# Substitutions in a minibinder against an IPExxxVDY family protein

Target, an IPExxxVDY family protein: MTILKLKLDQDQLVEDFFESSHLIGIASTARDYQLCWQINRHLHTNFRVNNSLEITLTKKNRSYHFPVLDFHEPTNAVVHYCYNNHCQAEFLLPELKQIHFLWMIKGDYYQQEDVKKIVEELRHVPQVQLVSLLDIREIRNKMNLIF

Starting binder: NLSPAEAYAEELEQLAEMIPIMRGDRPGGPFTREEVRAALEDFGPPSIPITDEVIDILLRLLA

Predicted starting complex, target first:
Amino acid sequence: MTILKLKLDQDQLVEDFFESSHLIGIASTARDYQLCWQINRHLHTNFRVNNSLEITLTKKNRSYHFPVLDFHEPTNAVVHYCYNNHCQAEFLLPELKQIHFLWMIKGDYYQQEDVKKIVEELRHVPQVQLVSLLDIREIRNKMNLIF
Amino acid sequence: NLSPAEAYAEELEQLAEMIPIMRGDRPGGPFTREEVRAALEDFGPPSIPITDEVIDILLRLLA
Repeated sequence: MTILKLKLDQDQLVEDFFESSHLIGIASTARDYQLCWQINRHLHTNFRVNNSLEITLTKKNRSYHFPVLDFHEPTNAVVHYCYNNHCQAEFLLPELKQIHFLWMIKGDYYQQEDVKKIVEELRHVPQVQLVSLLDIREIRNKMNLIF
Repeated sequence: NLSPAEAYAEELEQLAEMIPIMRGDRPGGPFTREEVRAALEDFGPPSIPITDEVIDILLRLLA
């Protein structure tokens, strides 16, 4: 009973984290700050390194660190995160090895239609090779995005 | 088409725009020579030498 209740509580926490979230996959060989510089110029975003936020995964007694860039919209509660999906041949989401960066948009202000417009604009940003709007429900390792 | 001098100047301007992204959400203040040098070492383009003159140019662009 206690173990089952803890599992249900954890499942709810995962569901709550991704509530009103959209996830964009980006293939690019640029470094994260170079890609975010291009996105900031072309889409008028304000991505910056979040020095307080770094996702750590431990595999075979080695730690892998995945930096995050982010920004908060000034006029609403929406937050944007750009995750690195790769670190030293390891992956934050191993099921998406061709995706180098993950852009999460959290907050109720954006509808799927608005996110599709962002996806289309991203396809024209220099150094962006592939853009895909991802279905978070189909991502097995999405818990690795929680901080 | 950019001349070599114009291409060099454009590379420096792009570096100056990337350095604030790399600093991120750390508290502000004037950019330092150490920050600029670290960014140049991390970026590492052979077309941009890591010299006091280049660091001075980048600090002026960041001002």

All structures, and all judgments of whether a substitution strengthened, weakened or preserved binding, were computed rather than measured.

## 1. I21→Y and F43→H

The starting binder served as the first working design. Its I21, in helix 1, packed against target Y33 and W37 and shared a backbone hydrogen bond with target V49, while its loop residue F43 lay against target Y33 and Q34.

Benchmarked against the working design, the variant with I21→Y and F43→H ranked far lower for predicted binding. No reliable complex emerged. Both substitutions brought polar groups to hydrophobic contacts, and either could have been responsible.

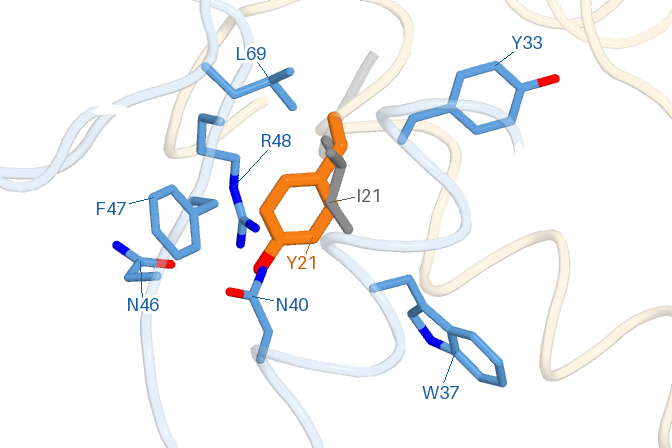
I21→Y overlaid on the earlier pose near target Y33, W37 and F47, with the old side chain gray, the new one orange and target residues blue. Throughout, dashed lines are the polar contacts of just the one model drawn; a bond that most other predictions lack is treated as absent in the text.

## 2. E17→Y and I21→T

Binder E17, in helix 1, touched and hydrogen-bonded to target W37 and formed a salt bridge with target R41. One turn along, binder I21 met target Y33 and W37.

With E17→Y and I21→T, computed binding came out far weaker than for the working design. The binder could not be placed with confidence. Loss of the charge, loss of nonpolar surface, or both may have contributed.

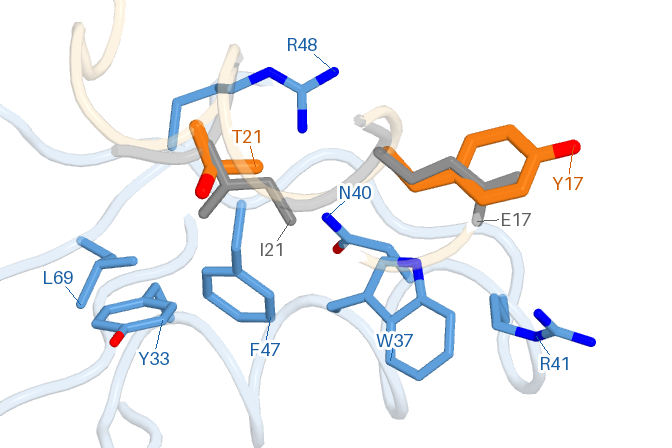
E17→Y and I21→T overlaid on the earlier pose, with target Y33, W37 and R41.

## 3. I21→K

The single substitution I21→K put a charged side chain where the binder's isoleucine had contacted target Y33 and W37. Predicted binding deteriorated sharply versus the working design, and the bound arrangement was uncertain. Burying a charge beside these rings probably cost more in lost hydration than lysine could recover.

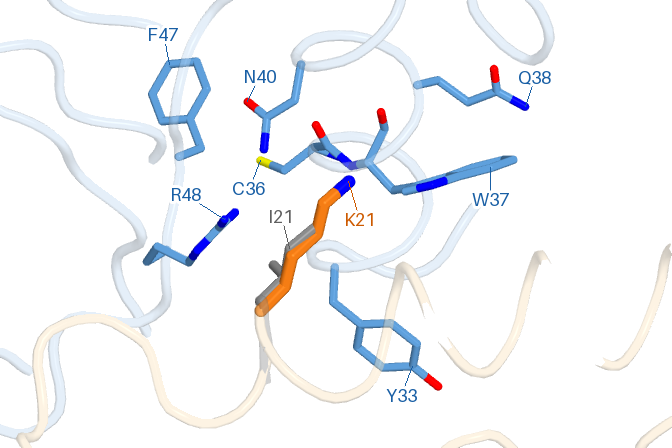
I21→K overlaid on the earlier pose, with target Y33, C36 and W37.

## 4. I21→V

I21→V removed one carbon from the same binder side chain facing target Y33 and W37. Of the working design and this variant, neither was predicted to be the better binder.

Valine kept both aromatic contacts and the backbone bond to target V49, and also touched target R48, while binder F43 lost contact with target Q34. A smaller aliphatic residue apparently sufficed, but the substitution was not carried forward.

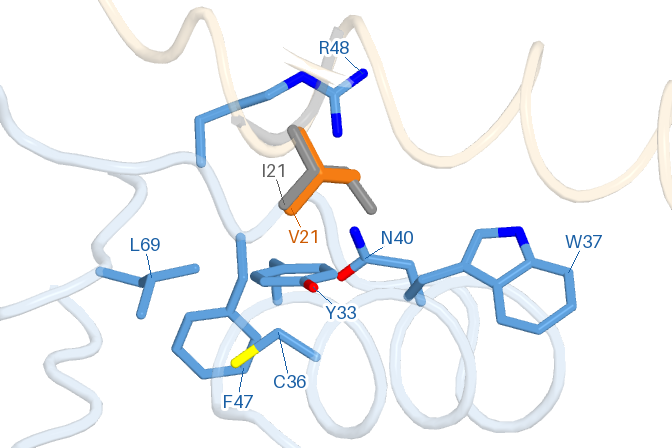
I21→V among target Y33, W37 and R48.

## 5. G24→H and R26→L

In the binder loop after helix 1, G24 only grazed target R48, V49 and N51, whereas R26 lay against target N51 and hydrogen-bonded to it. Together, G24→H and R26→L were predicted to make the design bind worse.

No dependable pose was obtained. Leucine cannot form side-chain hydrogen bonds, and histidine may have strained a turn suited to glycine, but these effects were not separated.

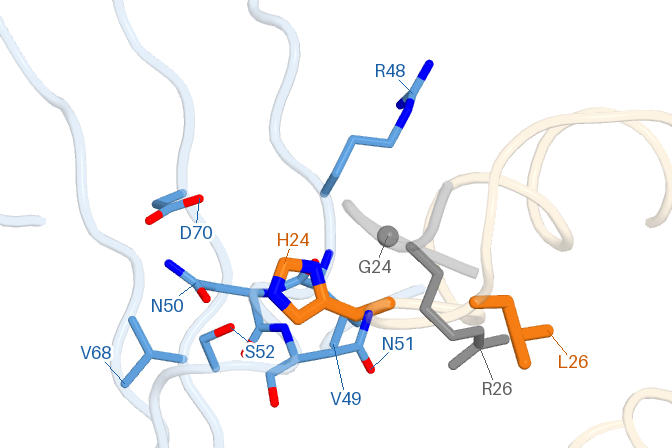
G24→H and R26→L overlaid on the earlier pose, with target R48, V49 and N51.

## 6. D25→Y

Binder loop residue D25 shared a backbone hydrogen bond with target V49, touched N50 and hydrogen-bonded to N51, including its backbone. The computed verdict on D25→Y was a roughly equivalent binder.

Tyrosine kept the V49 bond, packed along target R48, V49 and N50, and hydrogen-bonded to target D70 instead of N51. Binder I21 gained contact with target C36, but binder R26 released target N51 and binder D42 lost its backbone bond to target R31. Gains and losses seemed to cancel, and D25 was retained.

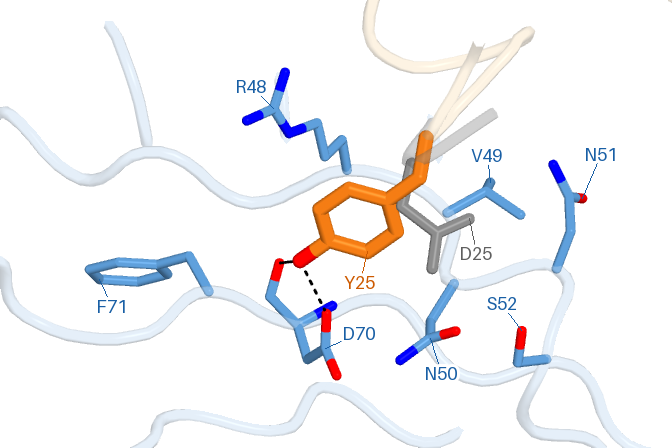
D25→Y with target R48, V49, N50, N51 and D70.

## 7. M18→R

Binder M18, in helix 1, nestled against target Y33, Q34 and W37. Compared with the working design, the M18→R variant ranked far lower for predicted binding. Its contacts could not be assigned reliably. Arginine is long and flexible like methionine, but its charged tip probably suited this largely aromatic patch poorly.

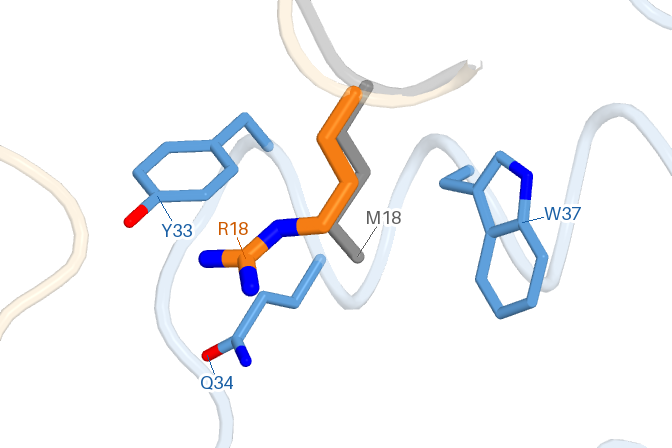
M18→R overlaid on the earlier pose, with target Y33, Q34 and W37.

## 8. M18→Q and M22→F

Both methionines of binder helix 1 touched target Y33, and M18 also reached target Q34 and W37. With M18→Q and M22→F, modelled binding came out weaker than for the working design.

The complex was poorly defined. Glutamine may have been too polar, or phenylalanine too bulky and rigid, but neither could be singled out.

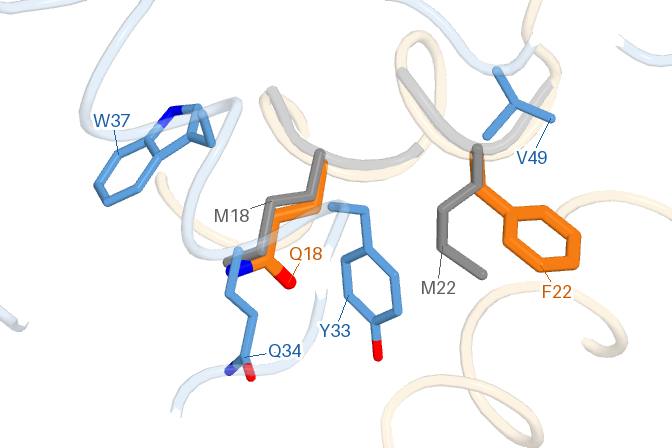
M18→Q and M22→F overlaid on the earlier pose, with target Y33, Q34 and W37.

## 9. M22→H and D25→Y

This design combined M22→H, at a binder contact with target Y33, and D25→Y, at the loop contact with target V49, N50 and N51. Expected binding fell steeply versus the working design, and no trustworthy pose was found.

Because D25→Y alone had been tolerated, the loss pointed to M22→H or to the combination. A polar ring was probably a poor replacement for the pliable methionine.

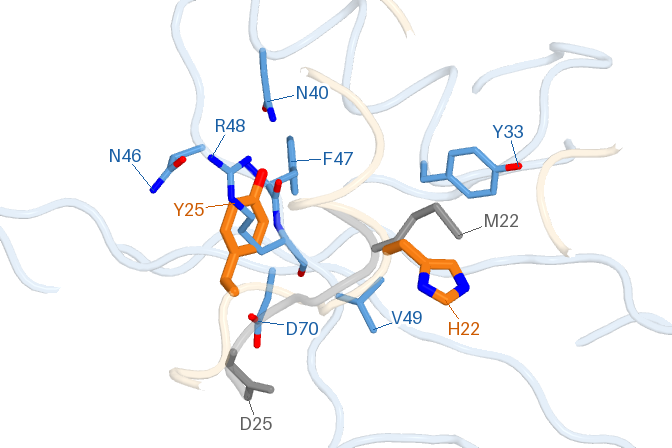
M22→H and D25→Y overlaid on the earlier pose, with target Y33, V49 and D70.

## 10. E17→R

E17→R reversed the charge of the binder residue that contacted target W37 and paired with target R41. Of the two designs, the working design was the better predicted binder. The variant's placement was uncertain, although repulsion from nearby target arginines offered a plausible explanation.

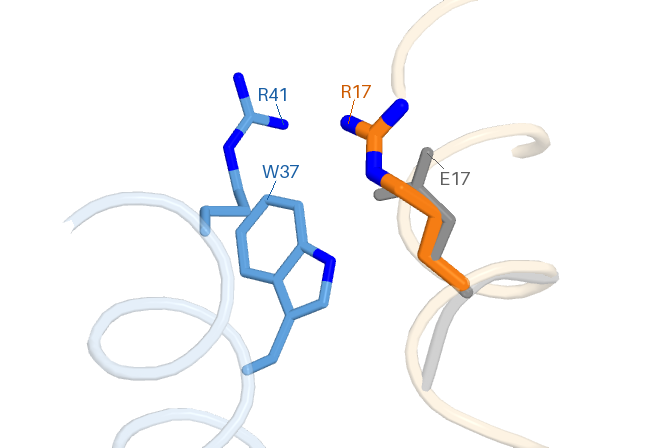
E17→R overlaid on the earlier pose, with target W37 and R41.

## 11. I21→M and F43→I

Binder I21 contacted target Y33, W37 and V49, and binder F43 contacted target Y33 and Q34. With I21→M and F43→I, the design was predicted to bind about as well as before.

Methionine preserved the contacts of I21 and added target C36. The new isoleucine lay against target Y33 and made a backbone hydrogen bond to it, while binder R26 stopped packing against target N51. Both positions seemed to accept other hydrophobic shapes. Neither substitution was adopted.

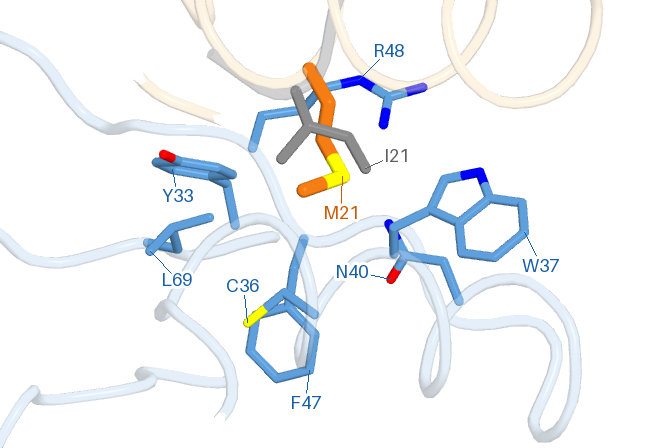
I21→M with target Y33, C36 and W37.

## 12. M18→V

M18→V shortened the binder side chain spanning target Y33, Q34 and W37. The predicted verdict was an impaired binder, with no well-defined complex. Nonpolar character alone appeared insufficient here, since the short, branched valine probably lacked methionine's reach. Valine is also less favorable in a helix.

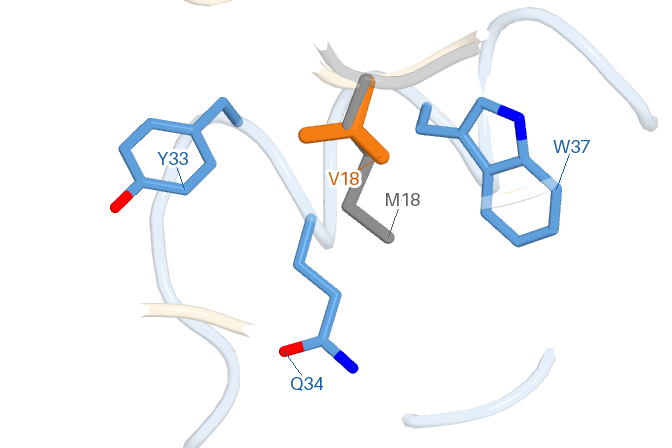
M18→V with target Y33, Q34 and W37.

## 13. D25→K

D25→K reversed the charge where the binder loop met target V49, N50 and N51. Set against the working design, the variant ranked far lower for computed binding.

Its interface could not be modelled confidently. Aspartate and tyrosine had both served here, so negative charge seemed dispensable. Lysine may have suffered because its side chain cannot accept hydrogen bonds, or because it brought positive charge near target R48.

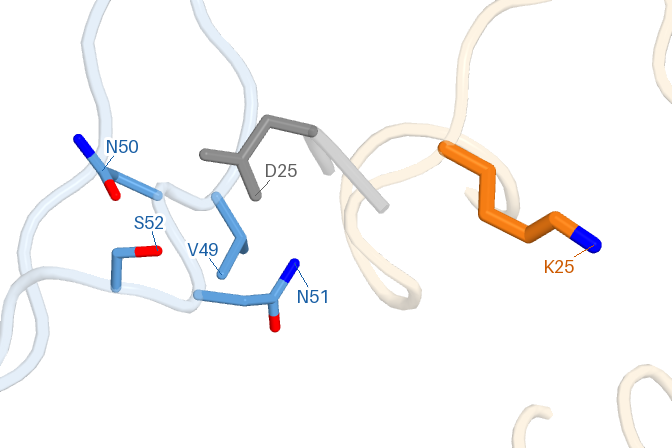
D25→K overlaid on the earlier pose, with target V49, N50 and N51.

## 14. D42→N

Binder D42, in helix 2, formed a salt bridge and a backbone hydrogen bond with target R31, and a hydrogen bond with target Y33. With D42→N, predicted binding came out about equal to that of the working design.

Only the backbone bond survived, and binder M18 and F43 both lost contact with target Q34. These lost interactions apparently contributed little on balance. The working design kept D42.

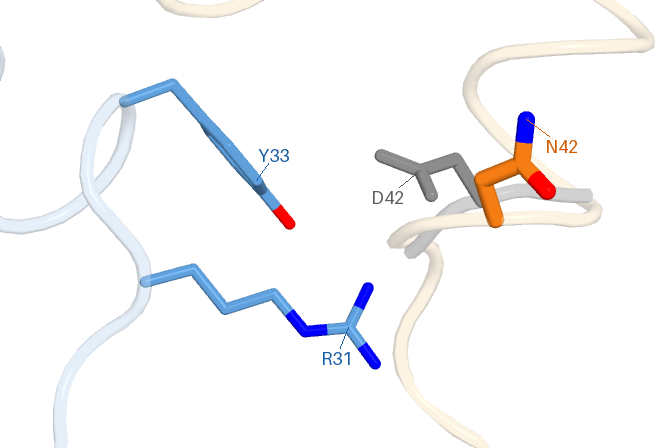
D42→N with target R31 and Y33.

## 15. G24→D

G24→D added an acidic side chain at the binder loop position that lightly brushed target R48, V49 and N51. Modelled binding deteriorated versus the working design.

No reliable contacts were available to explain this. Both designs that replaced G24 had lost ground, consistent with a loop that relied on glycine's backbone freedom.

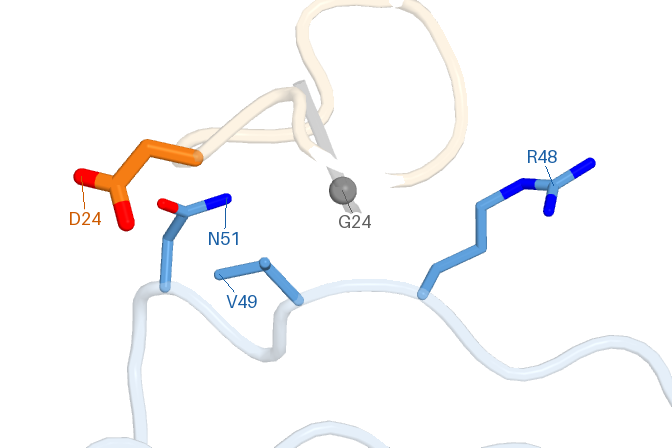
G24→D overlaid on the earlier pose, with target R48, V49 and N51.

## 16. G44→E

Binder G44, in the loop after helix 2, had no persistent contact with the target. Between the working design and the G44→E variant, the better predicted binder was the variant, by a wide margin.

Glutamate formed a salt bridge with target R31 and a backbone hydrogen bond to target Y33. Binder I21 gained target C36, although binder E17 lost its packing against target W37, and binder D25 lost its contacts with target N50 and the N51 backbone. The new charged anchor probably outweighed those losses. This variant became the working design.

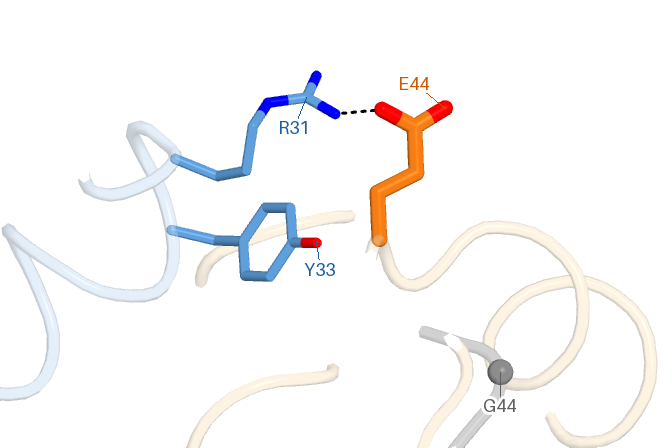
G44→E with target R31 and Y33, the old binder overlaid on the new pose.

## 17. P20→G

Binder P20, in helix 1, made only glancing contact with target R48. P20→G was predicted to make the design bind better, and was carried forward alongside G44→E.

Glycine likewise scarcely reached R48. However, the packing of binder E17 against target W37 returned, as did the contacts of binder D25 with target N50 and the N51 backbone, while binder I21 left target C36. Removing the rigid proline may have let the helix and adjoining loop settle more favorably.

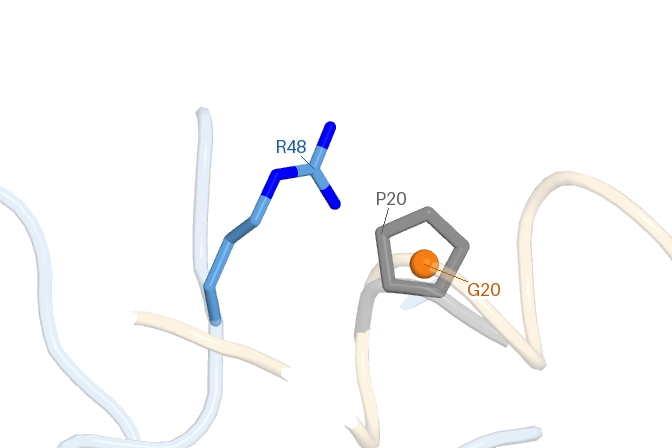
P20→G beside target R48.

## 18. E17→D

In the updated working design, binder E17 lay against target W37 and hydrogen-bonded to it. The computed verdict on E17→D was an impaired binder, so glutamate stayed.

Aspartate kept both interactions, and binder D42 gained a salt bridge with target R31, so the contacts did not explain the decline. Aspartate's shorter reach or lower helix propensity may have mattered.

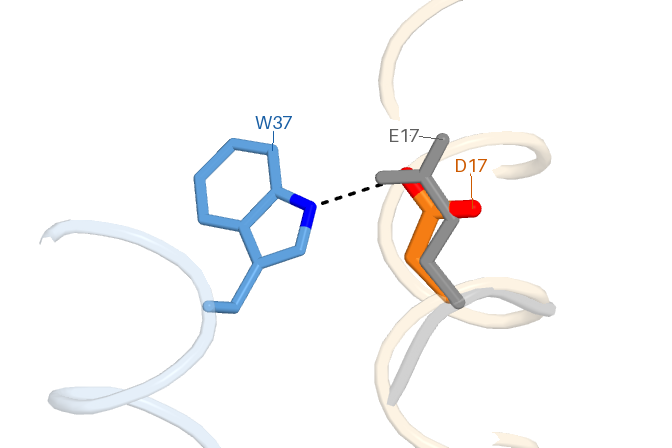
E17→D beside target W37.

## 19. G20→R and F43→M

Binder G20 skimmed target R48, and binder F43 now rested on target Y33 alone. Benchmarked against the working design, the variant with G20→R and F43→M ranked higher for predicted binding, and both substitutions were kept.

Arginine remained marginal to the interface, methionine preserved the Y33 contact, and binder E17 lost its hydrogen bond to target W37. These contacts gave no clear reason for the gain. Arginine may have stabilized helix 1, or methionine may have fitted better, but neither was tested alone.

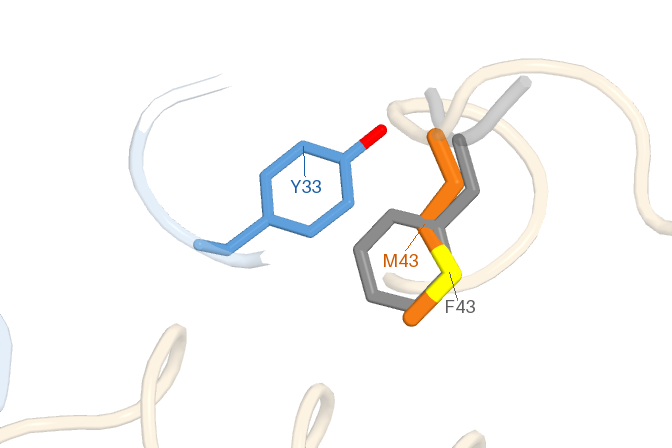
F43→M beside target Y33.

## The final design and the target's preferences

The best design carried P20→R, F43→M and G44→E relative to the start. It was predicted to bind far better than the starting binder, with a confidently modelled interface.

Final binder: NLSPAEAYAEELEQLAEMIRIMRGDRPGGPFTREEVRAALEDMEPPSIPITDEVIDILLRLLA

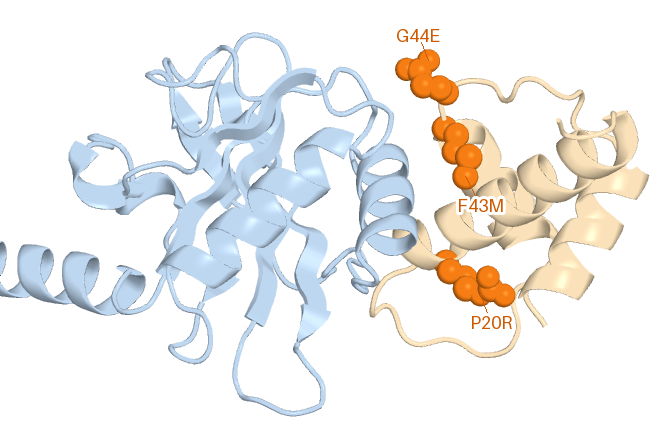
The final complex, with the target pale blue, the binder pale orange and side chains that differ from the start as orange spheres.

The predictions favored a hydrophobic binder face against target Y33 and W37, built from M18, I21, M22 and M43 and flanked by Q14. Position 18 did best with a long, flexible, nonpolar side chain, faring worse with valine or arginine. Position 21 accepted isoleucine, valine or, in a paired substitution, methionine, whereas every design with a polar or charged residue there ranked far lower. Methionine was the safest choice at 22, although alternatives were tried only in pairs, and position 43 tolerated several hydrophobic residues.

Around this core, the predictions favored glutamate at binder position 44, paired with target R31, and at 17, where it touched target W37 and, in the final design, paired with target R48. Binder I21 and D25 made backbone hydrogen bonds to target V49, while binder R23 and D25 engaged target N51. This segment was best served by glycine at 24, aspartate or tyrosine at 25, and replacement of the proline at 20. The predictions argued against positive charge at binder positions 17 and 25, a shorter acid at 17, and polar or charged groups within the hydrophobic face.